A nanobody on the surface of an ACT domain protein

The surface this nanobody covers is mostly beta strand, edged by loops and a stretch of helix, and it mixes hydrophobic, polar and charged side chains. It belongs to the target, an ACT domain-containing protein from Bacillota.

Target sequence: MLVKQLSVFMENRPGRLYKLTHALGKEGIDFVTLSIADTKDFGIVRFIARDNERAFEILKNEGFTVGITELIGVEVADKPNALAEVVALMEQENINIEYLYSFVLTNHNTAKILMRVNDTERAVKILEQKGIKLLSEKIL

Starting nanobody: EVQLVESGGGLVQPGRSLTLSCAASGFSFEEDVGGWYRQAPGKQRELVAAVSEAEIVYADSVKGRFTISRDNAKNSIYLQMNSLRPEDTALYYCAAYDISLEELYWGQGTQVTVSS

Predicted starting complex, target first:
């Protein structure tokens, strides 16, 4: 089961992130987590909203160039090296992690890791075989 | 399979114009992002222009001289290059970015040479 991320293509200029957050904020949509990958001229804003389906429709109706990207989500223990063990497993299996980011929900002693890899199907099988807890698409 | 076919490159004198074309198959410029990059000898590949339904982006060095456009019926993008300078000499690549799959595809490139 994969986690759905929203991705927005935007020119990298002042006020662009404000326009995005304002469009969702006035409709009452909260961000769960957000990551920005950008170059000098443009960026991809990657995020998870509390209501992804509604966020997607709002952004499409507002004229944003938005897509839905599937990520692997894992839950790791809040202890040293837990993340490093997941990363090492991907390296061991010759799976490239293209990017990852994390977040913590309140009152938990675990972290949630979202990652994009170059071989999603194989990565999921390996993670399951190692007993690593995968997040469902309802991570909120 | 995504394929991008560039055309329109050539040798031109400074101050002249060229139009580059890129036709796609296996990808839709209407639904995602199309763009042009260039690479001069000894330099890194750099963005020239990008276009989506919502956005048009230009590198500062080409603003006011280059225009990117789309023809959704032909599933093509174009780069109109006016007032060409020797510094514009490069191999120009069509690029296609599928925002949902986060996959970037490249054409083979078309050479533009601006020389007196």
């Amino acid at each position: 089961m994969l986690v759905k991320q929203l991705s927005v293509f935007m020119e990298n200029r002042p006020g662009r992130l404000y326009k995005l957050t304002h469009a969702l904020g006035k409709e009452g949509i909260d961000f769960v987590t957000l990551s920005i990958a950008d170059t000098k001229d443009f960026g991809i804003v990657r995020f998870i909203a509390r209501d992804n389906e509604r966020a997607f429709e709002i952004l499409k109706n507002e004229g944003f160039t938005v897509g839905i990207t599937e990520l692997i989500g894992v839950e790791v223990a809040d202890k040293p090296n837990a993340l490093a063990e997941v990363v090492a497993l991907m390296e061991q299996e010759n799976i490239n992690i293209e990017y990852l980011y994390s977040f913590v929900l309140t009152n938990h002693n675990t972290a949630k890791i979202l990652m994009r890899v170059n071989d999603t199907e194989r990565a999921v099988k390996i993670l399951e075989q190692k007993g690593i807890k995968l997040l469902s698409e309802k991570i909120l | 399979e995504v394929q991008l076919v560039e055309s329109g490159g050539g040798l031109v004198q400074p101050g002249r114009s060229l139009t580059l074309s890129c036709a796609a198959s296996g990808f839709s410029f209407e639904e995602d992002v199309g763009g042009w990059y260039r690479q001069a000898p000894g330099k890194q590949r750099e963005l020239v222009a990008a276009v989506s339904e919502a956005e048009i982006v230009y590198a500062d060095s080409v603003k006011g001289r280059f225009t990117i456009s789309r023809d959704n019926a032909k599933n093509s993008i174009y780069l109109q290059m006016n007032s060409l300078r020797p510094e514009d000499t490069a191999l120009y690549y069509c690029a296609a970015y599928d925002i949902s799959l986060e996959e970037l595809y490249w054409g083979q490139g078309t050479q533009v040479t601006v020389s007196s």

All structures and outcomes here come from comparing computed models of the complex, and none is measured. Each round mutates the working design, the best variant so far. Mutations are always in the binder, and numbering runs sequentially along each chain, without an antibody scheme.

1. What happens with A to N at position 54, S to M at position 100 and E to Q at position 102? In CDR2, A54 contacts target F64 and T65. In CDR3, S100 hydrogen-bonds to target I68 and T69, and E102 forms salt bridges with target R46 and R116. Computed binding goes down sharply, and the starting design stays. The variant cannot be placed reliably on the target. Losing the charge at 102 or the hydroxyl at 100 could be responsible, but the effects cannot be separated.

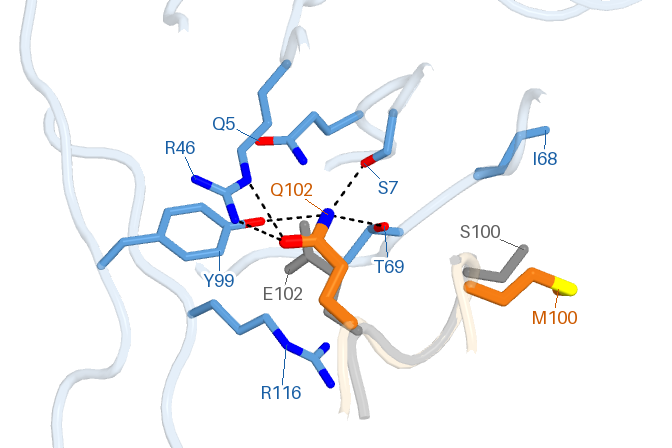
E to Q at position 102 and S to M at position 100, with old side chains gray, new ones orange and target residues, including R46, I68, T69 and R116, blue. The close-ups each come from a single predicted structure, whose polar contacts are dashed; only those that persist from model to model count as bonds in the text.

2. Does E to D at position 53 matter? This CDR2 glutamate only grazes target T65. The mutation is predicted to be neutral and is not kept. The shorter aspartate brushes target G63 and T65, so neither acid appears to contribute much here.

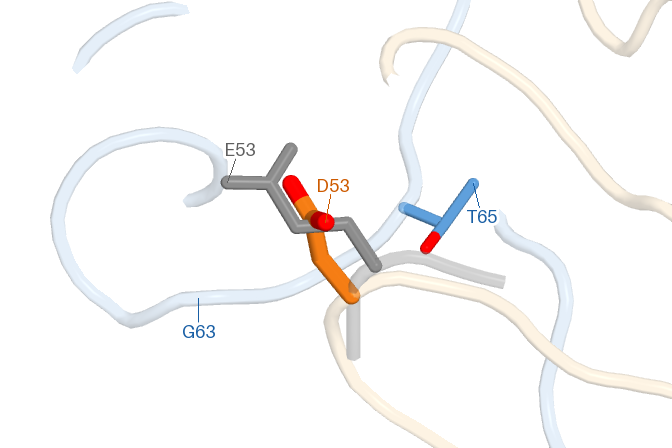
E to D at position 53, beside target G63 and T65.

3. What follows from D to N at position 32 and A to R at position 54? D32, in CDR1, has no lasting contact, while A54 rests on target F64 and bonds to T65 through its backbone. Computed binding goes up, and both mutations enter the working design. N32 just reaches target T65, and R54 lies against target G63 and F64 and hydrogen-bonds to the backbone of E62. Nearby, binder S52 loses its hold on target T65. The arginine's reach or the removal of a negative charge may help, though neither is tested alone.

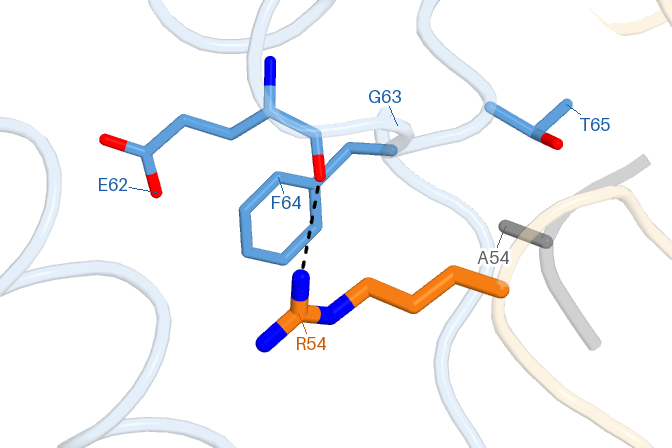
A to R at position 54, with target E62, G63, F64 and T65.

4. How does I to A at position 56 fare? This CDR2 isoleucine makes only glancing contact with target E11. The variant is expected to be a weaker binder and is set aside. Alanine keeps the same faint contact, but binder E55 leaves target F9 and binder V57 leaves target D41, among other shifts. The larger side chain may support the shape of CDR2 and so position its neighbours.

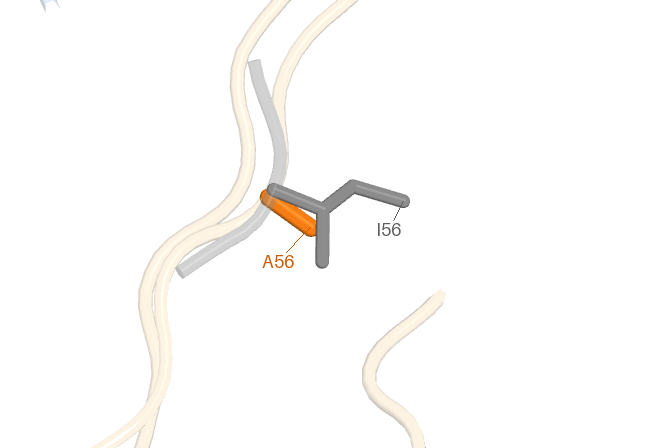
I to A at position 56, with no target residue close enough to be drawn.

5. What about A to L at position 59 with Y to N at position 97? A59 skims target D41, and Y97, in CDR3, leans on target I44. The pair is predicted to be strongly deleterious and is dropped. No dependable binding arrangement emerges. Removing an aromatic ring from a hydrophobic contact is one plausible cause, and crowding by the leucine is another.

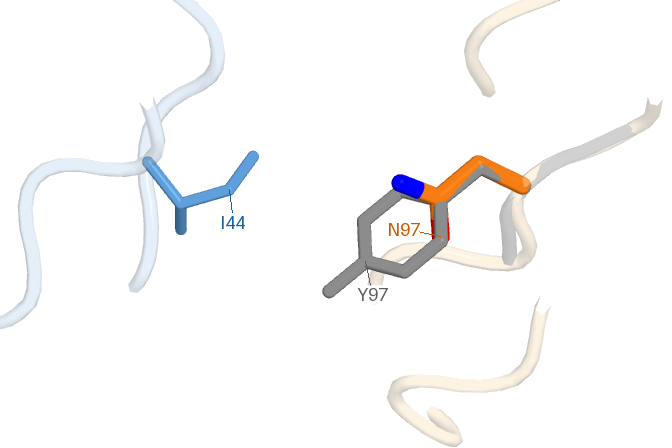
Y to N at position 97 near target I44, with the variant laid onto the earlier design's pose.

6. What does S to G at position 52 do? This CDR2 serine sits against target F9. The result is expected to be a stronger binder and becomes the working design. Glycine itself hardly meets target F9 and T65, but binder E53 gains a backbone hydrogen bond to T65 and binder V57 settles against F9. Removing the side chain probably gives the loop room or flexibility to fit the strand.

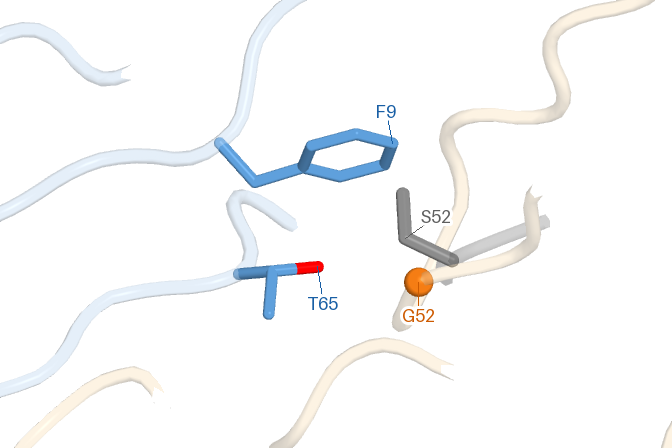
S to G at position 52, next to target F9 and T65.

7. How does the design respond to V to W at position 33 and L to Q at position 101? V33, in CDR1, touches target F9, and the backbone of L101, in CDR3, hydrogen-bonds to target R116. Computed binding goes down, so neither is kept. Q101 preserves the backbone bond. W33 covers target F9 and T65, while binder E55 and V57 lose contact with F9. The bulky ring may displace these neighbours, although the glutamine could share the cost.

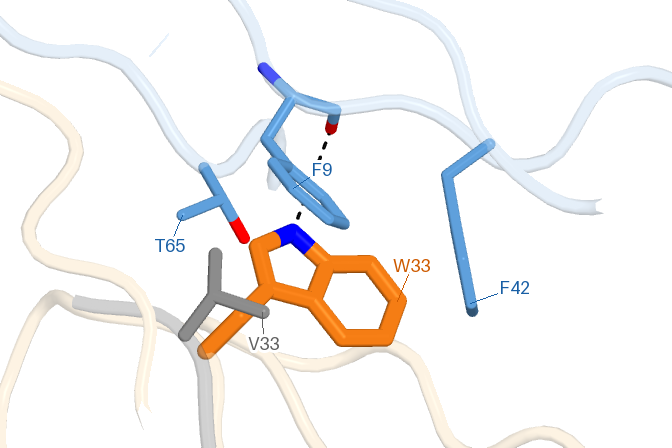
V to W at position 33, with target F9, F42 and T65.

8. What comes of N to S at position 32 and R to S at position 54? N32 grazes target T65, while R54 contacts target G63 and bonds to the backbone of E62. Computed binding is essentially unchanged, and the working design stays. S54 hydrogen-bonds to the backbone of target G63, and S32 remains at the fringe of target T65. One backbone bond may stand in for another, suggesting that arginine is not essential at 54.

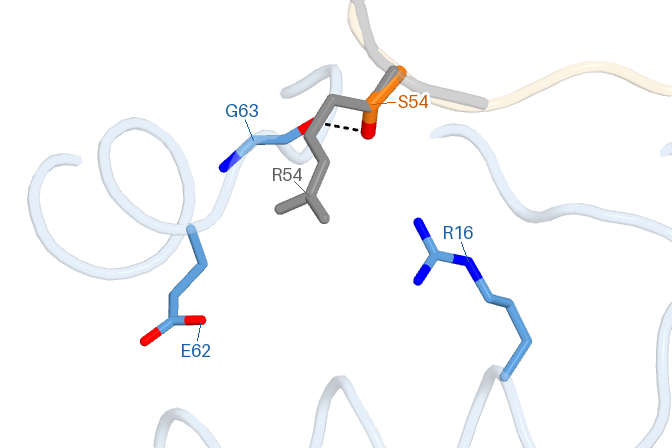
R to S at position 54, with target R16, E62 and G63.

9. What is the effect of G to Y at position 52, Y to F at position 58 and S to G at position 100? G52 lies lightly by target F9 and T65, Y58 has no consistent partner, and S100 bonds to target I68 and T69. The variant is expected to be a much weaker binder and is discarded. Its placement is too uncertain to read contacts from. Tyrosine may not fit at 52, and glycine at 100 lacks the hydroxyl that bonds to the strand, so either could contribute.

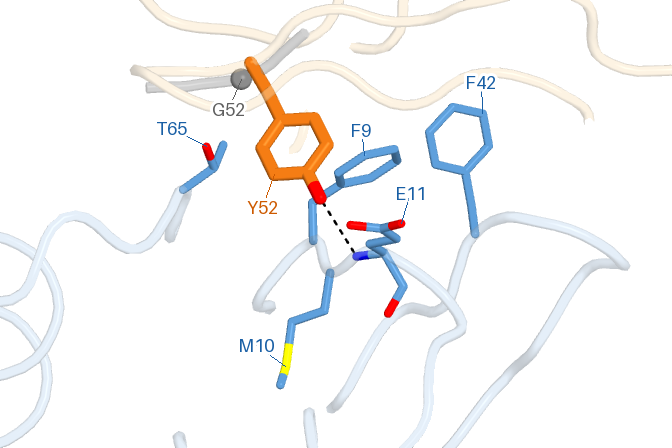
G to Y at position 52, with target F9, M10, E11, F42 and T65.

10. What does E to Y at position 102 do on its own? E102 pairs with target R46 and R116, touches T69 and hydrogen-bonds to target Y99. Computed binding goes down steeply, and the glutamate stays. Tyrosine still lies against target R46 and Y99 and hydrogen-bonds to R46, but both salt bridges are gone. A site flanked by arginines appears to need a negative charge, which a neutral ring cannot supply.

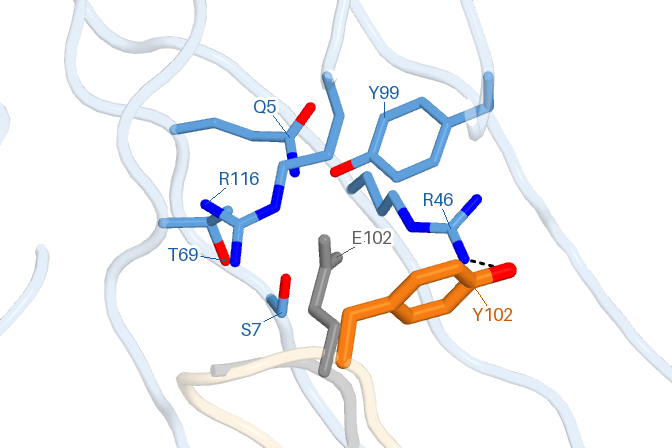
E to Y at position 102, among target R46, T69, Y99 and R116.

11. How about I to H at position 99? This CDR3 isoleucine nestles among target S7, V8, F9, T65 and V66. The mutation is predicted to be highly deleterious and is rejected. Histidine hydrogen-bonds to target S7 and, through its backbone, to T69, but gives up F9, T65 and V66. Binder S100 also loses its bond to T69. The new polar contacts probably cannot repay the lost hydrophobic fit.

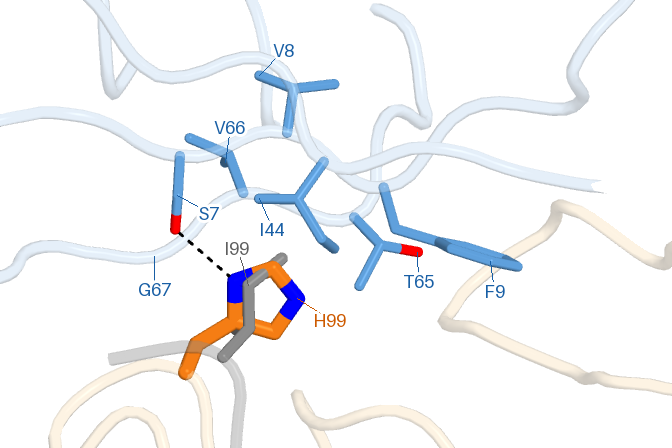
I to H at position 99, with target S7, V8, F9, T65, V66 and G67.

12. Does N to G at position 32 make a difference? The asparagine has only a marginal contact with target T65. Computed binding goes down, so N32 remains. Glycine is just as peripheral, while binder E31 loses a salt bridge with target K60 and binder E102 slips off target T69. Glycine may loosen CDR1, but the contacts do not establish a cause.

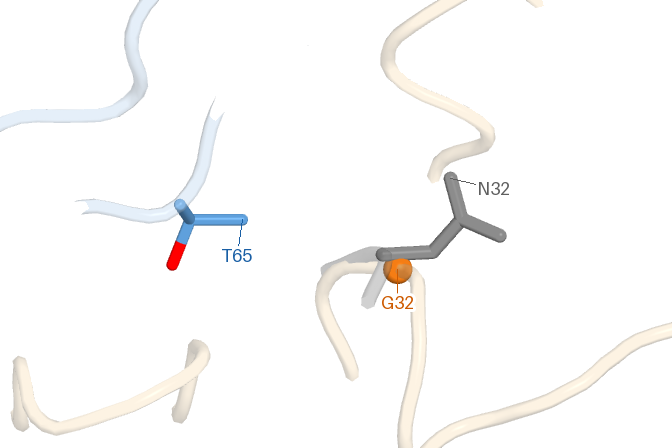
N to G at position 32, near target T65.

13. What happens with E to K at position 31 and V to L at position 51? E31 forms the salt bridge with target K60, and V51 scarcely reaches target F9. The pair is predicted to be neutral and is not carried forward. K31 now puts a positive charge near K60, and L51 stays at the edge of F9. The salt bridge seems to be worth little, perhaps because water screens it, unless the leucine offsets its loss.

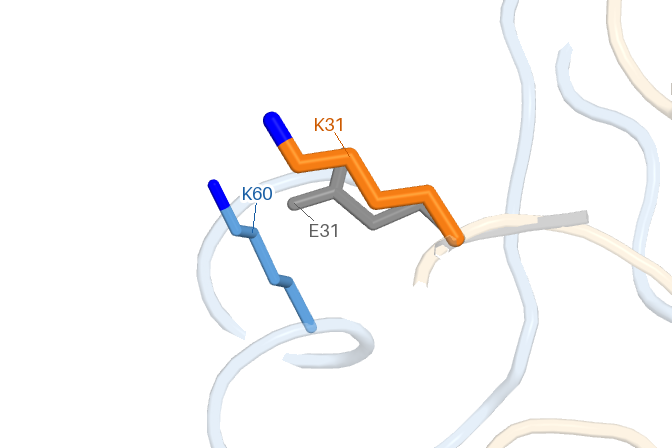
E to K at position 31, beside target K60.

14. How do V to I at position 33, R to D at position 54 and E to Y at position 102 fare together? V33 touches target F9, R54 contacts target E62 and G63, and E102 bridges target R46 and R116. A far weaker binder is expected, and the working design is unchanged. The model finds no trustworthy placement. Given round 10, the tyrosine could account for the drop by itself, leaving the other mutations hard to judge.

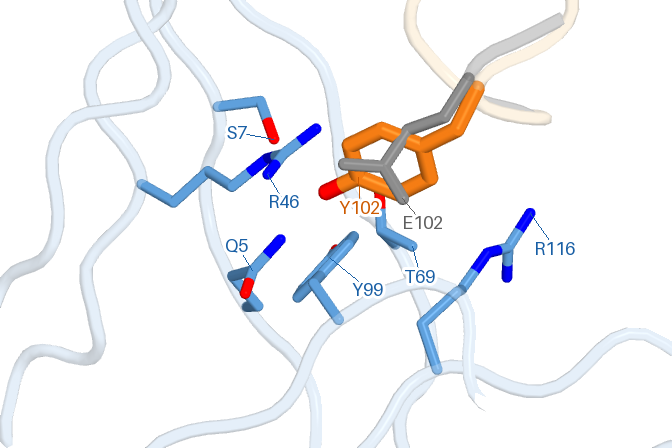
E to Y at position 102 near target R46, Y99 and R116, with the variant laid onto the earlier design's pose.

15. What results from E to H at position 31, E to R at position 53 and L to D at position 101? E31 pairs with target K60, E53 lies against target F64 and T65, and the backbone of L101 bonds to target R116. Computed binding goes up, and all three are kept. R53 hydrogen-bonds to the backbones of target K60 and F64, runs along K60, G63 and T65, and retains the backbone bond to T65. H31 merely brushes target T65, and D101 keeps the bond to target R116. Arginine's reach toward backbone carbonyls and an extra acid near R116 may both help, but no mutation can be credited alone.

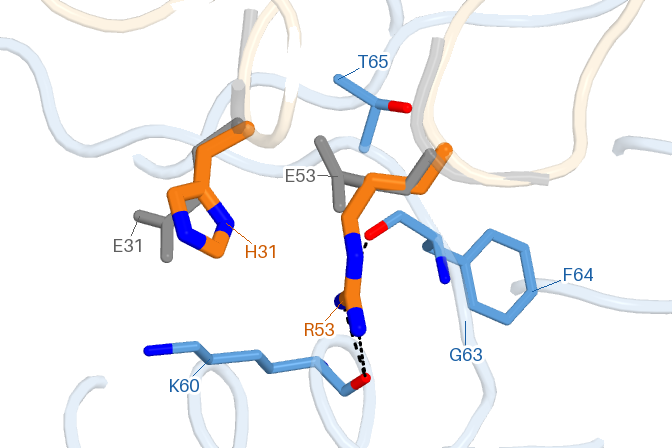
E to R at position 53 and E to H at position 31, with target K60, G63, F64 and T65.

The best design overall is that of round 15, which is expected to be a much stronger binder than the start and has a confidently predicted interface. It carries H31, N32, G52, R53, R54 and D101.

Final nanobody: EVQLVESGGGLVQPGRSLTLSCAASGFSFEHNVGGWYRQAPGKQRELVAAVGRREIVYADSVKGRFTISRDNAKNSIYLQMNSLRPEDTALYYCAAYDISDEELYWGQGTQVTVSS

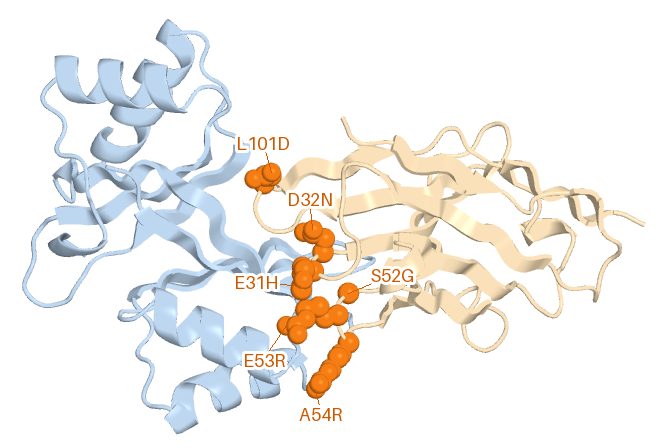
The whole final complex, with the target pale blue, the binder pale orange and the side chains that differ from the start as orange spheres.

The predictions favor a binder anchored by CDR3. They call for glutamate at 102 between target R46 and R116, and a hydrophobic side chain such as isoleucine at 99 against target S7, F9 and V66. Serine at 100 and the backbone at 101 add hydrogen bonds, though neither position is mutated alone.

In CDR2, they favor glycine at 52 and isoleucine over alanine at 56, probably for loop shape. Arginine at 53 and a hydrogen-bond donor at 54 appear to suit the target backbone from K60 to F64, on the evidence of combined mutations. Binder V33 and E55 cover target F9, and framework L47 covers target D41 and F42.

The predictions argue against removing the charge at 102, putting a polar ring at 99 or placing glycine at 32. Less certainly, they also disfavor large aromatics at 33 or 52 and the loss of tyrosine at 97.